# Tuning an antibody against a VRR-NUC domain

The target is a VRR-NUC domain-containing protein from Christensenella, and the binder is an antibody Fv, numbered sequentially along each chain. All structures and outcomes here are computed predictions, not laboratory measurements.

Target sequence: MKREAALERKLVREIEKIGGLCWKFTSPNTPGVPDRVCIMPDGAVVFVEMKAEFGRLSNIQKYRREQLKTRNADIRIVKGETALVEFIAEVQKRYAV

Starting design: VH: EVQLQQSGAELVKPGASVKLSCTASGFKNPYYAIHWVKQRPEKGLEWIGRIRPVDGDTKYDPKFQDKATITADTSSNTAYLQLSSLTSEDTAVYYCAGGRLTLILYWGQGTTLTVSS VL: DIQMTQSPASLSASVGETVTITCRASGNVNFNLAWYQQKQGKSPQLLVYNAYFLADGVPSRFSGSGSGTQYSLKINSLQPEDFGSYYCQHHDDDPLTFGGGTKLEIK

Modelled complex:
């Protein structure tokens, strides 16, 4: 099984390959925010929470996800290698060269 | 549709330099990359390097670091492969190819380079 | 840097047979594996990328599989138009090396 850190490194590299930015997202006074904020080539903002295949969102992470969703922010939970491959394929198709 | 149009065949002498060109059209966004690939007669494919013209991000296979120079002109949508100090080992078909930074999606028609005394 | 070892170097098969071509990477390429077909005298064409995804217009008799360092291209029910050379290439990170190729001849 792939560890969460390895999946996150793949996400970052794959977003950079399509001309996006994929920055670590932190908020010092706001725990549970998504791991990554991606700026796509067209300027769209996508928050990504990476999890290992059997990883789970903590309660605070679930709360942050709902806060983002209710404000119509794009937030994706990417759990495991298969989900990551599918997410990368989705963004590659959306931002096809 | 994406099209990659390569310059015509070249016959050059050993020791000279040559500059091959590849004009791109039809890419949907500016973050495409152009790759160069060498194929000697009855041999496989060798990746030379690639450039992303919008930001100039350029990488080479170490085997070609001292042989090849890849450049691009965004105003003409043209990428170039310059080969220096030509020898008979440089006789090959050279493809430009394009797509994502690390993934080739489309291929040009190839340019035949013959290095002969 | 990652080296790709492709096997077999050549293969003969009859129309209607199923064949498998393999590539081994010297390090993990993280599903970043493409397959190309090159017919005699023509430019290569993309068949598969991201290990599993068919390029547009590629018949469903082609399929890719694998993970980590081991990847395969399977061609079901070979057709006369499938003969030619096949190359893998990883698309993980630079340099983007090719496998040595497989020449597929139809009996």
């Amino acid at each position: 099984m792939k560890r969460e850190a390895a999946l996150e490194r793949k996400l970052v590299r794959e977003i950079e390959k399509i001309g996006g930015l994929c920055w670590k997202f932190t908020s010092p006074n706001t725990p549970g925010v998504p791991d990554r904020v991606c700026i796509m080539p067209d300027g769209a903002v996508v928050f990504v929470e990476m999890k290992a295949e059997f990883g789970r969102l903590s309660n605070i992470q679930k709360y942050r996800r709902e806060q983002l969703k209710t404000r119509n922010a794009d937030i994706r939970i990417v759990k495991g290698e298969t989900a990551l491959v599918e997410f990368i394929a989705e963004v590659q198709k959306r931002y096809a060269v | 549709e994406v099209q990659l149009q390569q310059s015509g065949a070249e016959l050059v002498k050993p020791g000279a330099s040559v500059k091959l060109s590849c004009t791109a059209s039809g890419f949907k966004n500016p973050y495409y990359a152009i790759h160069w690939v060498k194929q000697r007669p009855e041999k496989g494919l060798e990746w030379i390097g690639r450039i992303r013209p919008v930001d100039g991000d350029t990488k080479y296979d170490p085997k070609f670091q001292d042989k090849a120079t890849i450049t691009a002109d965004t105003s003409s949508n043209t990428a170039y492969l310059q080969l220096s100090s030509l020898t008979s080992e440089d006789t090959a078909v050279y493809y430009c190819a394009g797509g994502r930074l690390t993934l080739i999606l489309y291929w040009g028609q190839g340019t035949t380079l013959t290095v002969s005394s | 840097d990652i080296q790709m070892t492709q096997s077999p170097a050549s293969l003969s098969a009859s129309v209607g047979e199923t064949v498998t071509i393999t590539c081994r990477a010297s390090g993990n390429v993280n599903f970043n594996l493409a397959w190309y077909q090159q017919k005699q005298g023509k430019s290569p064409q993309l068949l598969v990328y991201n290990a599993y995804f068919l390029a547009d217009g590629v018949p469903s008799r082609f399929s890719g599989s694998g993970s980590g360092t081991q990847y395969s291209l399977k061609i079901n029910s070979l057709q006369p138009e499938d003969f030619g050379s096949y190359y893998c290439q990883h698309h993980d990170d630079d340099p983007l090396t090719f496998g040595g190729g497989t020449k597929l001849e139809i009996k």

The Fv sits across the target's N-terminal and C-terminal helices. Heavy-chain CDR-H1 gathers around the target's last residue, V97, while CDR-H3 lies against target K17 and Q92. The light chain reaches from target K10, R13 and E14 on one helix to E81, V85 and A89 on the other.

Each round is compared with the parent sequence, the best design so far.

## Round 1: heavy-chain F27→I and light-chain F53→D

Heavy-chain F27 packs against target V97, and light-chain F53 against target A89. In the double variant, the predicted interaction is greatly weakened. Neither replacement keeps a steady contact, and heavy-chain K28 and Y32 also lose interactions with V97. Stripping aromatic rings from nonpolar contacts probably hurts, but the swaps cannot be separated.

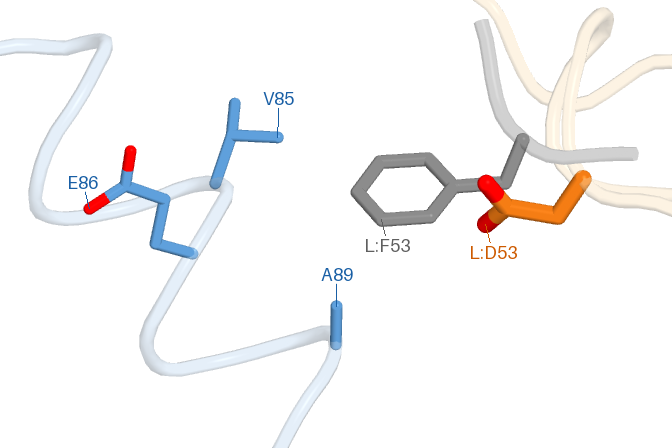
Light-chain F53→D near target V85, E86 and A89, with the old side chain gray, the new one orange and target residues blue. Here and below, any dashes link polar atoms that lie close in one sampled model; only those that persist from model to model count as bonds in the text.

## Round 2: heavy-chain Y31→N

Y31 rests on target loop residues G19 and P41. Against the target, this variant shows a predicted loss in affinity. Asparagine reaches only G19, and heavy-chain R52 loses its hydrogen bonds to the backbone of target E16 and K17. A small amide may cover this surface too poorly.

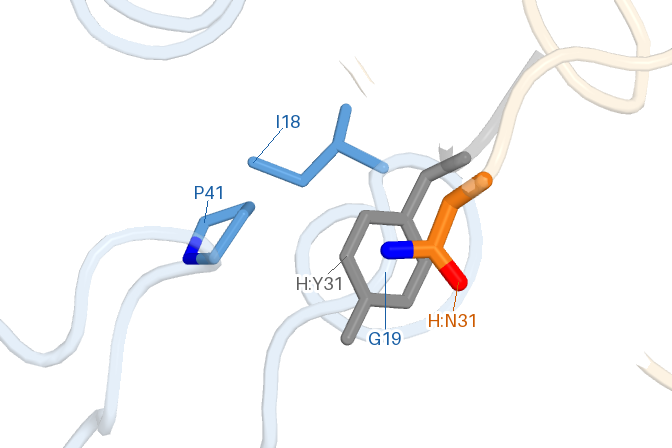
Heavy-chain Y31→N beside target I18, G19 and P41.

## Round 3: heavy-chain Y32→N

Y32 is another ring against target V97. With the swap, modelled engagement is reduced relative to the parent. Asparagine makes no steady contact, and heavy-chain R52 again lets go of the target backbone, although heavy-chain N29 gains a bond to the backbone of target I18. The ring may help seat the surrounding loops.

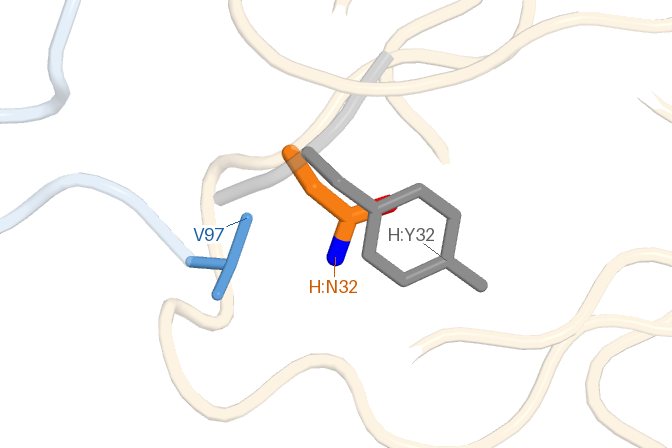
Heavy-chain Y32→N beside target V97.

## Round 4: heavy-chain R52→T

R52, in CDR-H2, hydrogen-bonds to the backbone of target E16 and K17. Introducing threonine sharply decreases predicted affinity. The model no longer places the binder with confidence, so new contacts cannot be read. Arginine suits the exposed carbonyls at a helix end, which threonine is probably too short to reach.

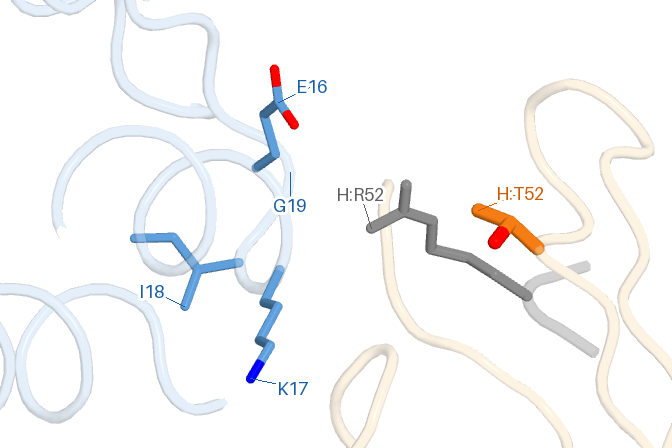
Heavy-chain R52→T near target E16, K17, I18 and G19.

## Round 5: heavy-chain Y32→L

This time leucine replaces the ring on target V97. In this variant, the computed interaction is much weaker. Leucine finds no steady contact, and heavy-chain R52 loses its backbone bonds, despite new contacts from heavy-chain V2 and N29. Hydrophobicity alone apparently cannot stand in for tyrosine's shape.

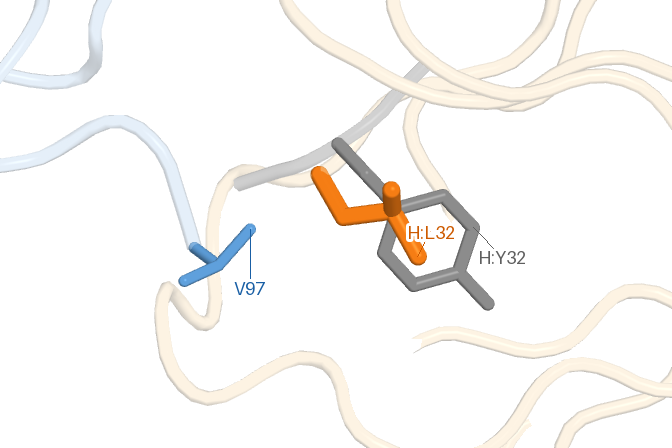
Heavy-chain Y32→L beside target V97.

## Round 6: heavy-chain Y31→H

Histidine puts a smaller ring where Y31 meets target G19 and P41. The result is a predicted loss in affinity. Only G19 stays in contact, while heavy-chain Y32 leaves target V97 and heavy-chain R52 loses its backbone bonds. This ring may be too small or too polar.

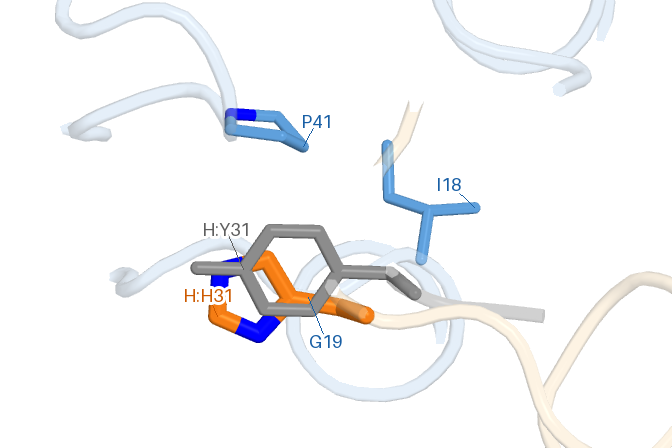
Heavy-chain Y31→H beside target I18, G19 and P41.

## Round 7: heavy-chain F27→Y

This swap adds a hydroxyl to a ring touching target V97. Modelled engagement falls below the parent's. Tyrosine holds no steady contact, heavy-chain K28 loses its backbone bond to V97, and heavy-chain Y32 slips off too. The hydroxyl may shift how CDR-H1 sits.

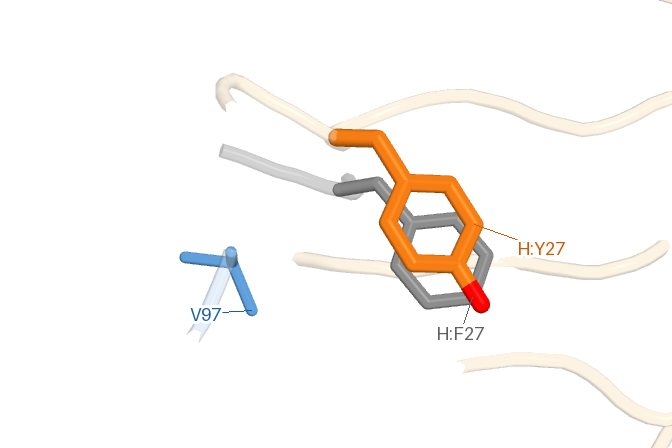
Heavy-chain F27→Y beside target V97.

## Round 8: light-chain Y49→D and Y52→R

Framework Y49 only grazes target Q92, and Y52 in CDR-L2 has no steady partner. Introducing the pair increases predicted affinity, and this becomes the parent sequence. D49 still just brushes Q92, but R52 forms a salt bridge with target E86. That charge pairing is the likelier cause, though neither swap is tested alone.

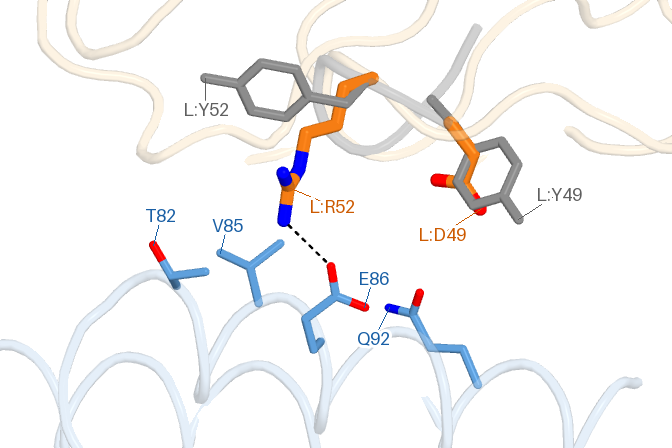
Light-chain Y49→D and Y52→R near target T82, V85, E86 and Q92.

## Round 9: heavy-chain L101→D and light-chain D93→S

Heavy-chain L101 packs against target K17, while light-chain D93, initially salt-bridged to target R13, now only skims it. In this variant, the predicted interaction is greatly weakened. The binder shifts, D101 has no steady contact, and heavy-chain Y31 and Y32 come off the target. S93 remains marginal. Leucine may suit the lysine's nonpolar stem better than an acid does, but either swap could be responsible.

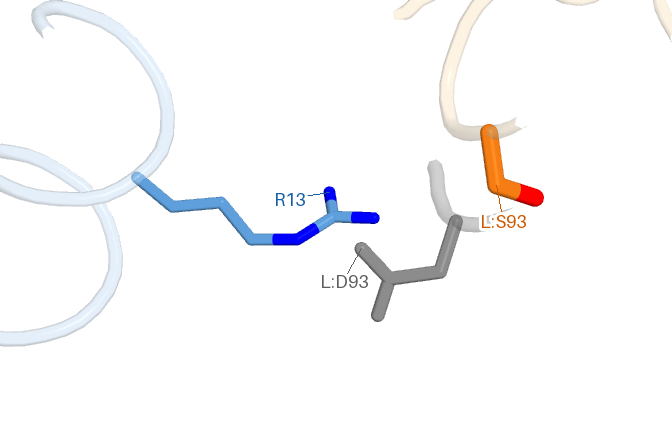
Light-chain D93→S beside target R13.

## Round 10: heavy-chain Y32→M

Methionine offers a flexible chain in place of the ring on target V97. The variant shows a computed loss in affinity. M32 makes no steady contact, and heavy-chain F27 and N29 stop packing against V97. With asparagine and leucine also falling short, the flat aromatic shape seems to matter.

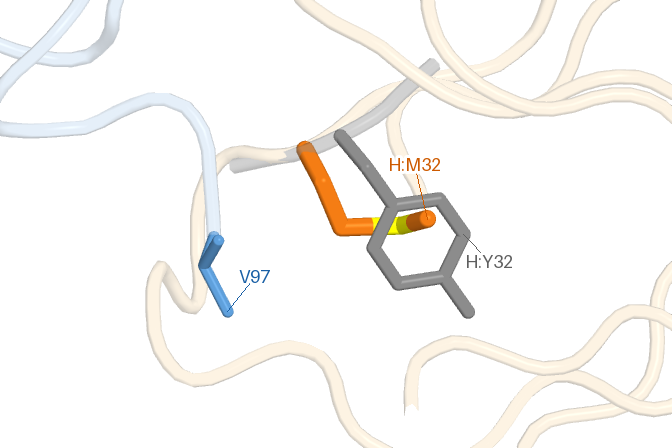
Heavy-chain Y32→M beside target V97.

## Round 11: heavy-chain F27→W and Y31→W

Both rings grow: F27 on target V97, and Y31 on target G19 and P41. Predicted engagement is comparable to the parent's, and the swaps are not kept. W27 retains V97, while W31 touches only G19. Large aromatics seem tolerated, at least together, so losing P41 need not be costly in itself.

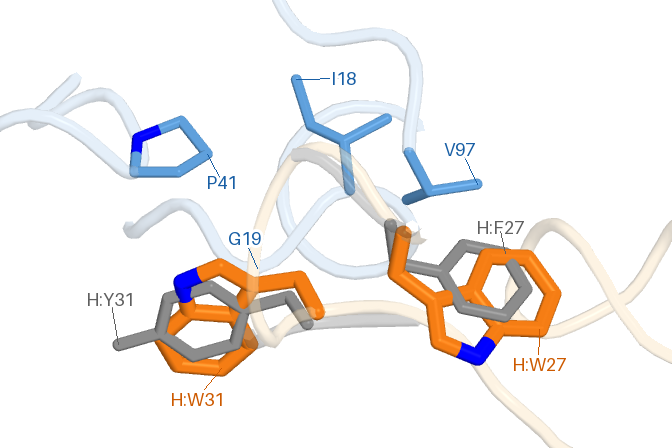
Heavy-chain F27→W and Y31→W near target I18, G19, P41 and V97.

## Round 12: light-chain N50→H

N50 hydrogen-bonds to target Q92. Introducing histidine sharply decreases predicted affinity. The ring settles against target V85, and the Q92 bond disappears. A compact amide probably offers a bonding geometry that histidine cannot copy here.

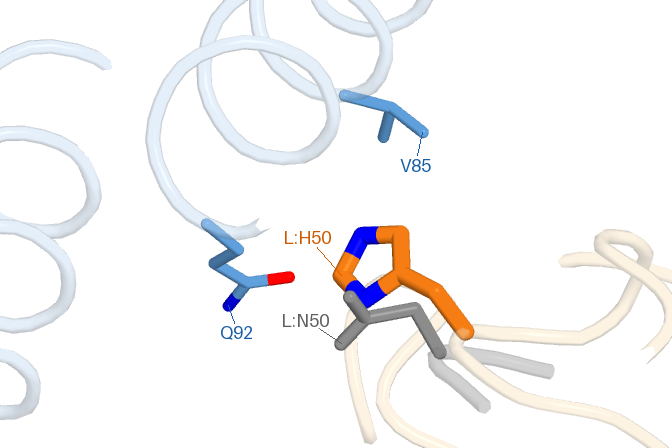
Light-chain N50→H near target V85 and Q92.

## Round 13: heavy-chain Y31→L

Leucine replaces the ring over target G19 and P41. In this variant, the modelled interaction is much weaker. L31 touches only G19, and distant light-chain N30 loses its bond to target K2. Tryptophan also touched only G19, so the contacts don't explain the drop. A broad, flat face may simply lie better against glycine.

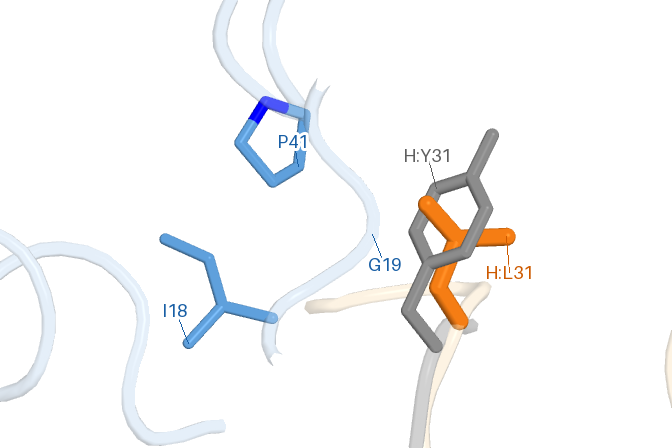
Heavy-chain Y31→L beside target I18, G19 and P41.

## Round 14: light-chain N30→W

N30 hydrogen-bonds to target K2 and, through backbone, to target K10. The variant shows a predicted gain in affinity and becomes the parent sequence. Tryptophan gives up those bonds to pack against target A6, L7, K10 and E81. Neighbouring light-chain F31 trades target E81 for K10, E14 and I88. Burying nonpolar surface between the helices probably outweighs exposed hydrogen bonds.

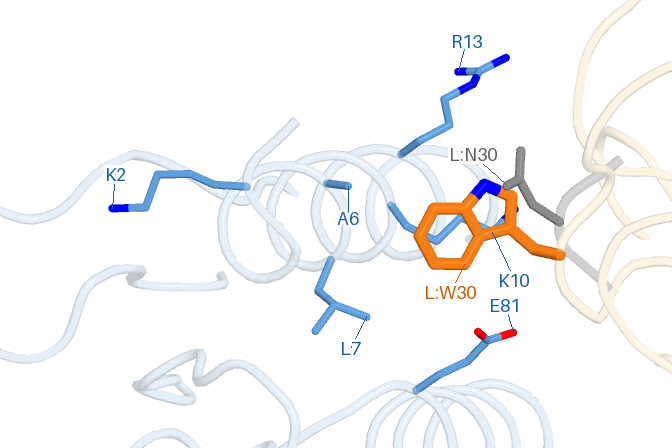
Light-chain N30→W among target K2, A6, L7, K10, R13 and E81.

## Round 15: heavy-chain R100→N

R100 lies against target Q92 and hydrogen-bonds to it. With asparagine, predicted engagement improves on the parent, and the swap is kept. N100 packs against target K17 and I18 instead. Heavy-chain N29 gains bonds to the backbone of target I18 and V97, although it, F27 and Y32 stop packing on V97. A shorter, neutral residue may let CDR-H3 settle closer to this lysine-rich surface.

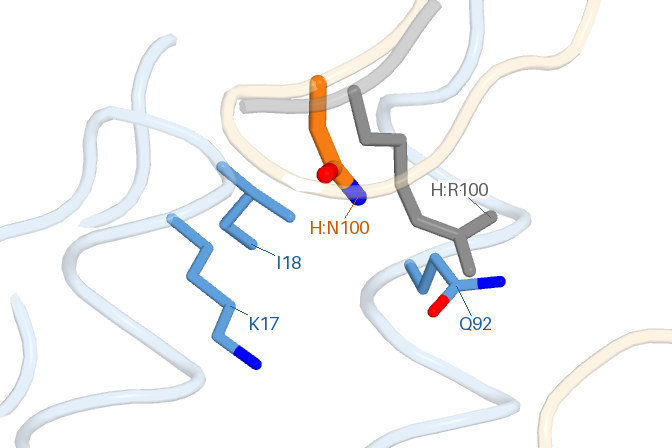
Heavy-chain R100→N near target K17, I18 and Q92.

## What this target wants

The best design carries light-chain N30→W, Y49→D and Y52→R with heavy-chain R100→N. It is predicted to bind far better than the start, with a confidently modelled interface.

Final design: VH: EVQLQQSGAELVKPGASVKLSCTASGFKNPYYAIHWVKQRPEKGLEWIGRIRPVDGDTKYDPKFQDKATITADTSSNTAYLQLSSLTSEDTAVYYCAGGNLTLILYWGQGTTLTVSS VL: DIQMTQSPASLSASVGETVTITCRASGNVWFNLAWYQQKQGKSPQLLVDNARFLADGVPSRFSGSGSGTQYSLKINSLQPEDFGSYYCQHHDDDPLTFGGGTKLEIK

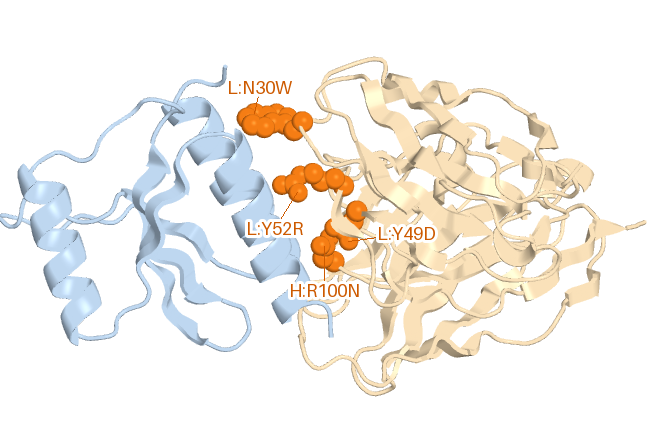
The final complex, with the target pale blue, the binder pale orange and side chains that differ from the start as orange spheres.

On the light chain, the predictions favor a large aromatic at 30 against target A6, L7 and K10, and a small amide at 50 for target Q92. Arginine at 52, introduced alongside D49, complements target E86. F31 and F53 cover the C-terminal helix around target V85, while D56, D92 and D93 pair with target K93, K10 and R13, respectively.

On the heavy chain, they favor arginine at 52 for the helix-end backbone, and asparagine at 100 beside L101 and T102, all against target K17. K28 and N29 hold the target's C-terminal backbone. Large aromatics are preferred at 27, 31 and 32, even though only Y31 still touches the target, which suggests the others help shape the loop.

The predictions argue against smaller or nonaromatic replacements for those rings, tyrosine at heavy-chain 27, threonine at heavy-chain 52 and histidine at light-chain 50. Acids at heavy-chain 101 and light-chain 53 are also suspect, though each appears only alongside another swap.